User: The target is a DUF6894 family protein from an unclassified Methylobacterium, possibly just one domain of it, and the binder is a nanobody, numbered sequentially.

Target: MRYFFDVHAGSLSDWDDVGIFVKDLDDAVSHATYMLAVVLGDIDRLGGDRHAVIMIRDSSGIPIATVKGHGREEPRVIFSLRR

Starting design: QVQLQESGGGLVQAGGSLRLSCAASGSTYRILSAGWYRQAPGKQREFVAISLLSLTKSAGSVKGRFTISRDNAKNTVYLQMNSLEPEDTAVYYCNVALGGRDYWGQGTQVTVSA

Predicted structure:
């Protein structure tokens, strides 16, 4: 299934217009969790505040989950109420 | 399989320019993050430049002389190196985050002669 992964971190805002094919939503969450780790690490290197959000959109472009990171805390996964 | 192909290194006189390339092949994923690092003999590998999506930055030691850029259509990252100094002599490595994985290039030698 194809999912889109938008990145928000401070003034950085990137809309994913390509998407990634993965097996299911669990794999999409795993991919977003990896993206979050990369983004937070890069922001840390750049001297920014370690805060970022990865928004997962389904094949129709509808937001269905977010993966949030702050500091060195465990990522939080928040699923949309819509299905 | 994802493969990285680094190129553009070589010998150059001080004040000269080089453009390094790092091309990712074997994937339809776009590059999330890319960076250039360098290691001179007997020294630790050091950060040179990074591109995180649309955000870019270079290390203070190369500020204003080195610029990272990317071409998403070619899945390729570049390091434009201007005003080269002998202190820039090192092996340069590209590093990319692509498709949920992290990849390192083999390294390309840059030698700047006085």

How does the binder sit?

Expert: Every structure and outcome here is a computed prediction, not a measurement. The nanobody lies across a helical stretch of the target and the neighbouring strands. Its CDR1 reaches target D14, I20, M35, V38 and D42, while CDR2 covers V7, L12, V39 and L46. CDR3 meets Y34 and V38, and framework F47 rests against target R45.

User: What does L32M do in the binder's CDR1?

Expert: Predicted affinity falls sharply. L32 sits against target M35 and V38, but with methionine no reliable binding pose emerges. Both are hydrophobic, so leucine's compact, branched shape probably matters.

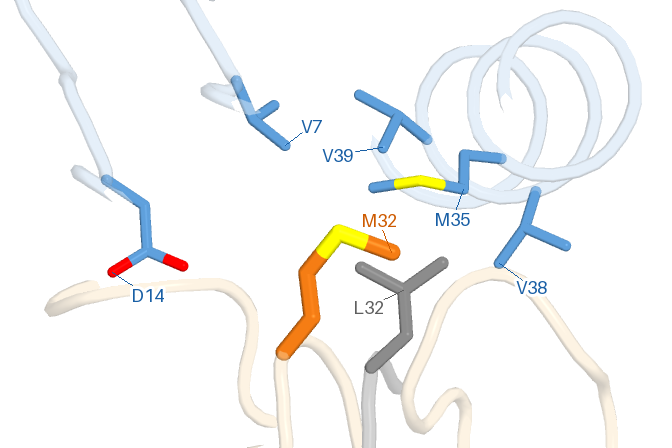
L32M near target M35 and V38, with the old side chain gray, the new one orange and target residues blue. These views use one predicted model apiece and draw its polar contacts as dashes; only those that persist from model to model count as bonds in the text.

User: And A97E, in CDR3?

Expert: The modelled interface deteriorates badly. A97 lies against target V38, and the glutamate design has no dependable pose. A larger, charged group plausibly fits poorly beside that nonpolar side chain.

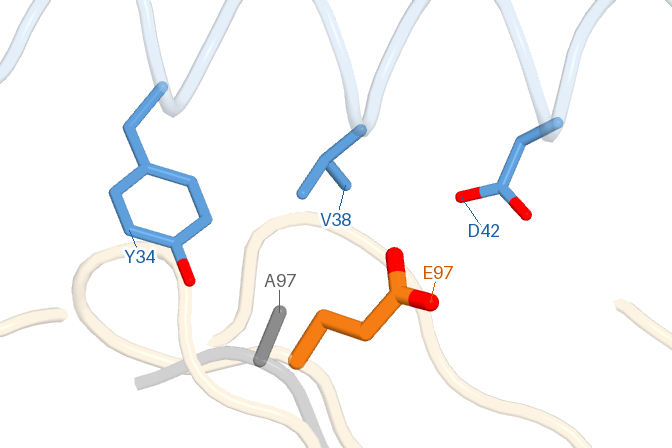
A97E with target Y34, V38 and D42.

User: What about L52E with L53F, in CDR2?

Expert: Predicted affinity drops steeply, and the pose becomes uncertain. L52 contacts target L12, V39 and D42, and L53 contacts V7, L12 and D14. Glutamate could be repelled by D42, or phenylalanine could crowd the strands, but this design cannot separate the two.

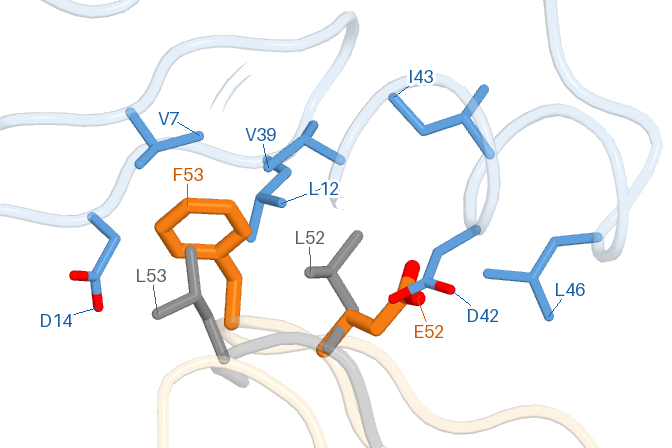
L52E and L53F laid onto the earlier pose, with target V7, L12, D14, V39 and D42.

User: How does L32M fare alongside I50T?

Expert: The modelled interface is far worse, with no trustworthy pose. Threonine offers less nonpolar surface than I50, which rests on target D42 and L46. However, L32M alone already causes such a loss, so the effect of I50T remains unknown.

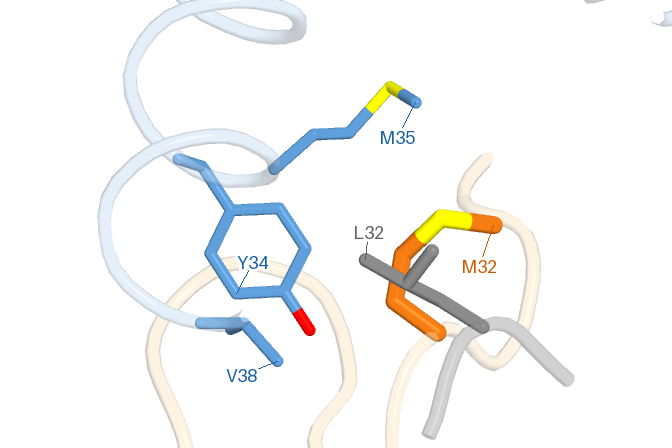
L32M with target Y34, M35 and V38.

User: And L53M?

Expert: Predicted affinity is essentially unchanged. Methionine covers target V7, L12 and D14 just as leucine does, suggesting some tolerance for a similarly sized hydrophobic residue. Binder K57 gains a hydrogen bond to the target's R45 backbone without evident benefit. The starting design remains the parent sequence.

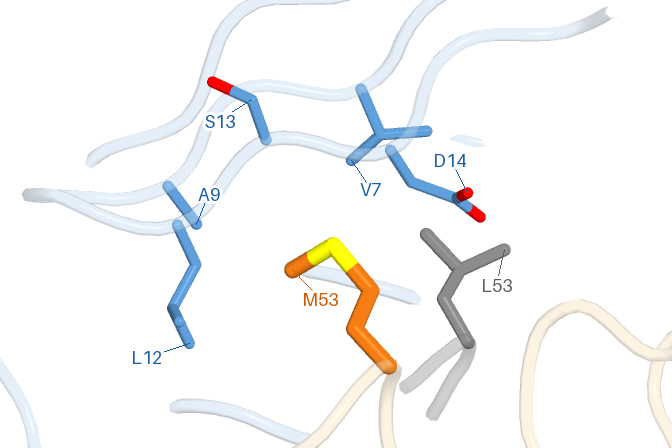
L53M with target V7, L12 and D14.

User: What happens with L52I and S54L?

Expert: There is a large fall in predicted affinity, and no convincing pose. Isoleucine branches closer to the backbone and may not reproduce L52's fit against target L12, V39 and D42. Leucine adds bulk where S54 only grazes L12. Either substitution could be responsible.

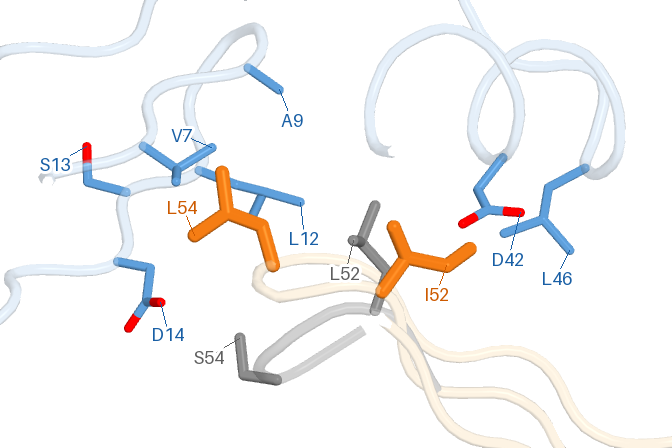
L52I and S54L with target V7, L12, D14 and D42.

User: What about Y29D, in CDR1?

Expert: The modelled interface improves greatly. Y29 rests on target I20, whereas aspartate only brushes G19 and I20. Next door, binder R30 gains a hydrogen bond to the target's F5 backbone and contact with D16, while K57 bonds to the R45 backbone. Removing the bulky ring may let R30 settle more favorably. This design becomes the parent sequence.

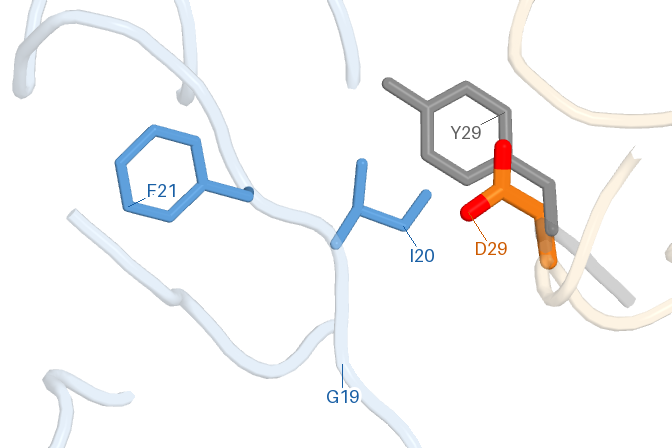
Y29D with target G19, I20 and F21.

User: And D29A together with G99Y?

Expert: Predicted affinity rises. Alanine, like aspartate, scarcely meets target I20. In CDR3, G99 only skims target H31, but tyrosine lies against I20, V22 and H31, and binder G100 gains a backbone hydrogen bond to H31. The ring's added coverage is the likely explanation, although neither substitution is isolated. Both enter the parent sequence.

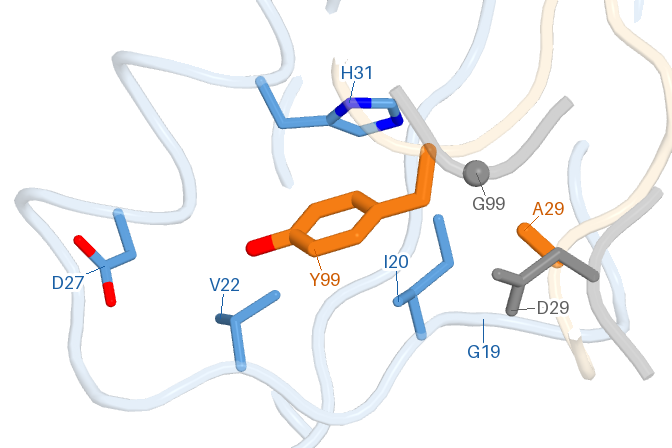
D29A and G99Y with target G19, I20, V22 and H31.

User: How do I50Y and K57E fare in CDR2?

Expert: The modelled interface deteriorates markedly. I50 contacts target D42, R45 and L46, while tyrosine keeps only L46. Glutamate loses K57's hydrogen bond to the R45 backbone, which it cannot donate, and its contact with L46.

The pose also shifts. Binder S54 and R70 find target S13 and D14 respectively, but binder L32 leaves V38, F47 leaves R45 and L52 leaves L12. The new polar contacts apparently cannot replace that packing, whichever substitution drives the shift.

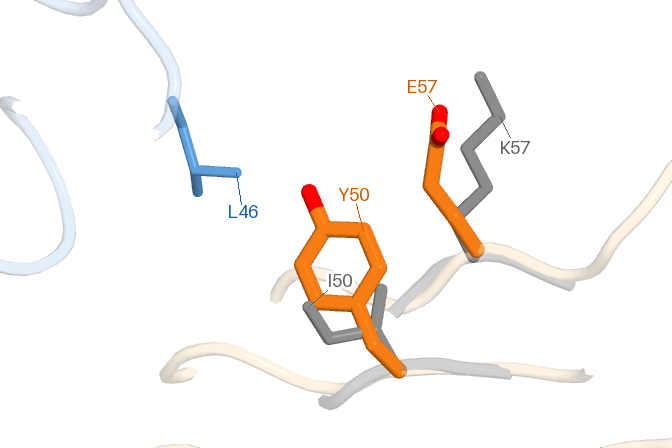
I50Y and K57E near target L46, with the old binder laid onto the new pose.

User: What does R30M do?

Expert: Predicted affinity falls a long way. In the parent sequence, R30 forms salt bridges with target D14 and D16 and hydrogen-bonds to the F5 backbone. Methionine is long but cannot supply those interactions, and no reliable pose remains.

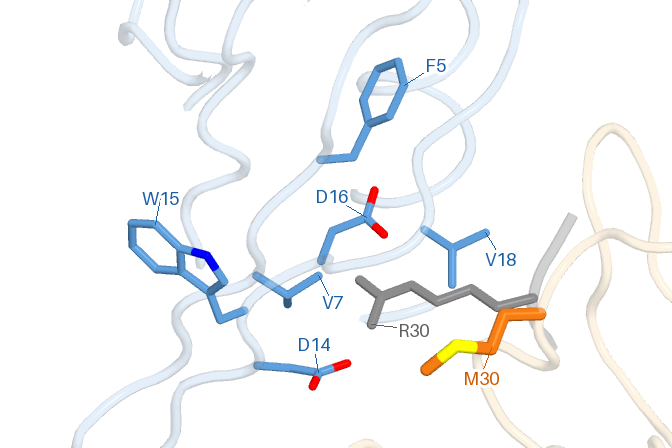
R30M with target F5, D14 and D16.

User: And R30N?

Expert: The modelled interface is again much worse. Asparagine is polar but short and neutral, and it merely grazes target V18 in place of arginine's bonds to F5, D14 and D16. Together, these designs suggest that this acidic patch needs both reach and positive charge.

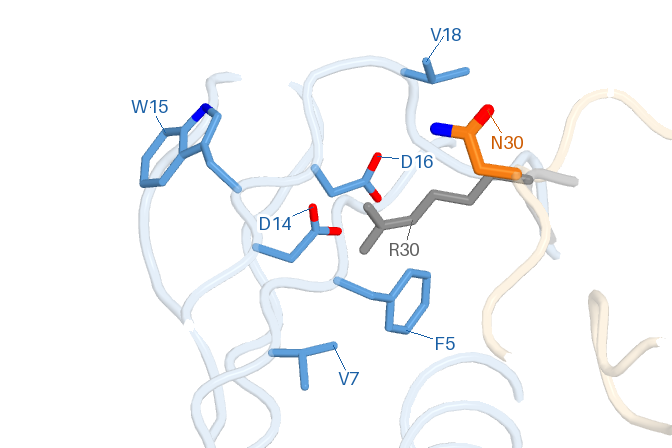
R30N with target F5, D14, D16 and V18.

User: What about L32M with Y99F?

Expert: Predicted affinity plunges, leaving no credible pose. Phenylalanine retains the ring that Y99 places against target I20, V22 and H31, and lacks only the hydroxyl. Since L32M, beside M35 and V38, is damaging alone in the starting design, this does not show that the hydroxyl matters.

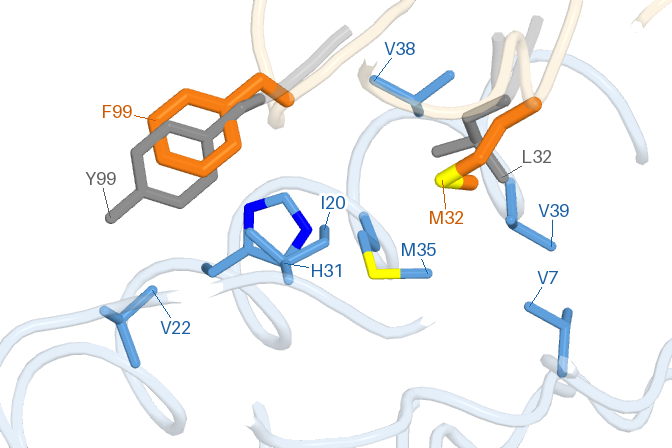
L32M and Y99F with target I20, V22, H31, M35 and V38.

User: And A29V?

Expert: The modelled interface deteriorates. Valine presses against target I20, which alanine hardly reaches, so the contacts alone do not explain the loss. Tyrosine also leans on I20 and fares worse than aspartate, suggesting that filling this spot hinders the loop's placement.

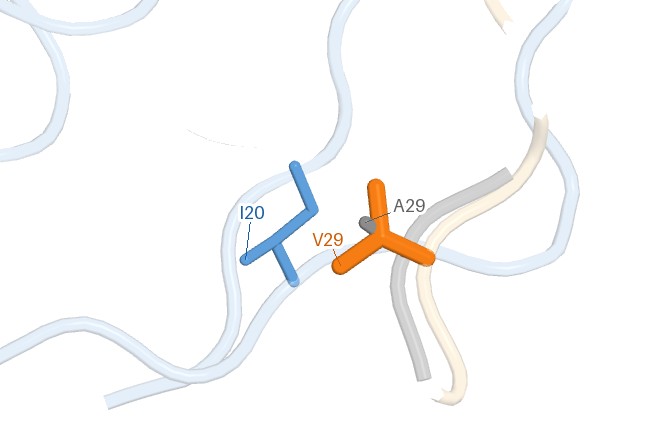
A29V with target I20.

User: What happens with G100R, in CDR3?

Expert: Predicted affinity rises. Arginine keeps glycine's backbone hydrogen bond to target H31, lies along that residue and forms a salt bridge with D27. Binder A97 also gains contact with target Y34. A long, positive side chain seems well matched to this acidic spot on the helix, and R100 joins the parent sequence.

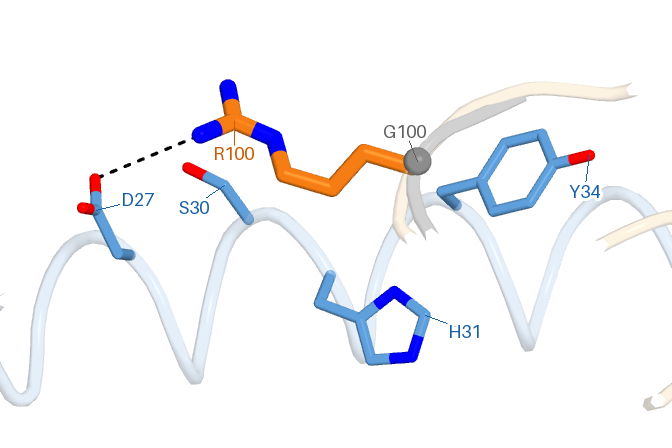
G100R with target D27, S30, H31 and Y34.

User: And R100Y?

Expert: The modelled interface suffers a large decline. Tyrosine loses the salt bridge with target D27 and the backbone bond to H31, only brushing I20, H31 and Y34. Binder R30 also trades its F5 and D16 interactions for the W15 backbone and V18. Lost charge is probably not the whole story, since glycine holds the H31 bond without it: the ring may disturb the fit more widely.

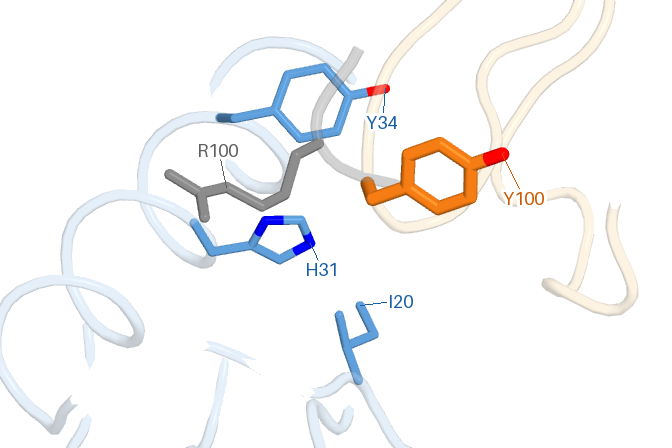
R100Y near target I20, H31 and Y34, with the old binder laid onto the new pose.

User: How do L52V and R100K fare?

Expert: Predicted affinity falls. Lysine preserves the salt bridge with target D27 and the H31 contacts, and adds S30. Valine keeps only D42, giving up L52's contacts with L12, V39, I43 and L46, while binder Y37 gains a hydrogen bond to target R45. The lost hydrophobic packing is the likelier cause, though the substitutions are not separated.

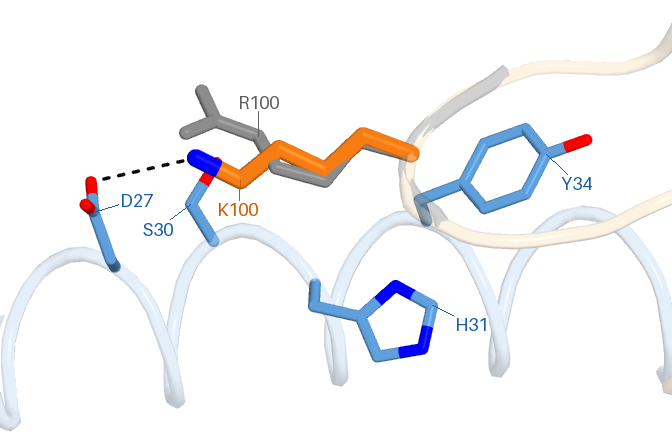
R100K with target D27, S30, H31 and Y34.

User: Which design comes out best overall?

Expert: The one carrying Y29A, G99Y and G100R relative to the start. Its predicted affinity is far higher, and its interface is modelled with confidence.

Final design: QVQLQESGGGLVQAGGSLRLSCAASGSTARILSAGWYRQAPGKQREFVAISLLSLTKSAGSVKGRFTISRDNAKNTVYLQMNSLEPEDTAVYYCNVALYRRDYWGQGTQVTVSA

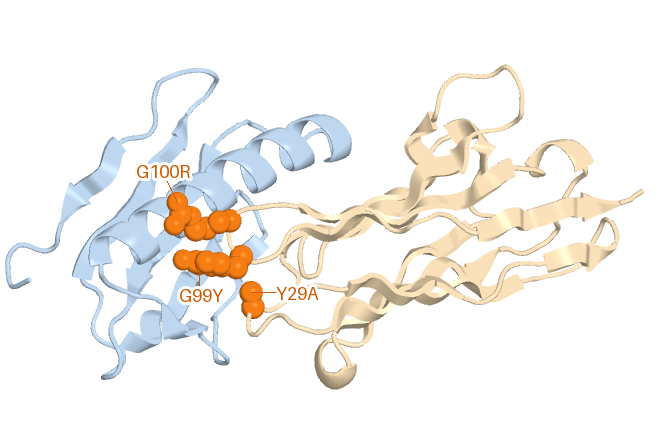
The whole final complex, with the target pale blue, the binder pale orange and side chains that differ from the start as orange spheres.

User: What does this target want from a binder?

Expert: The predictions favor a closely fitted hydrophobic centre with positive charges at its edges. In the centre, they favor binder L32 against target M35, V38 and V39, and L52 between L12 and the helix. Position 53 accepts leucine or methionine, and a small alanine suits 97. At the edges, they favor R30 reaching target D14, D16 and the F5 backbone, and R100 reaching D27.

The best model also has Y99 covering target I20, V22 and H31, a small residue at 29, S33 bonding to D42, and F47, I50, L55 and K57 around R45 and L46, though these are less directly tested.

The predictions argue against methionine at 32, glutamate at 97, neutral replacements at 30, tyrosine or valine at 29, and tyrosine at 100. Every design that changes L52 or I50 also fares worse, but always with another substitution present.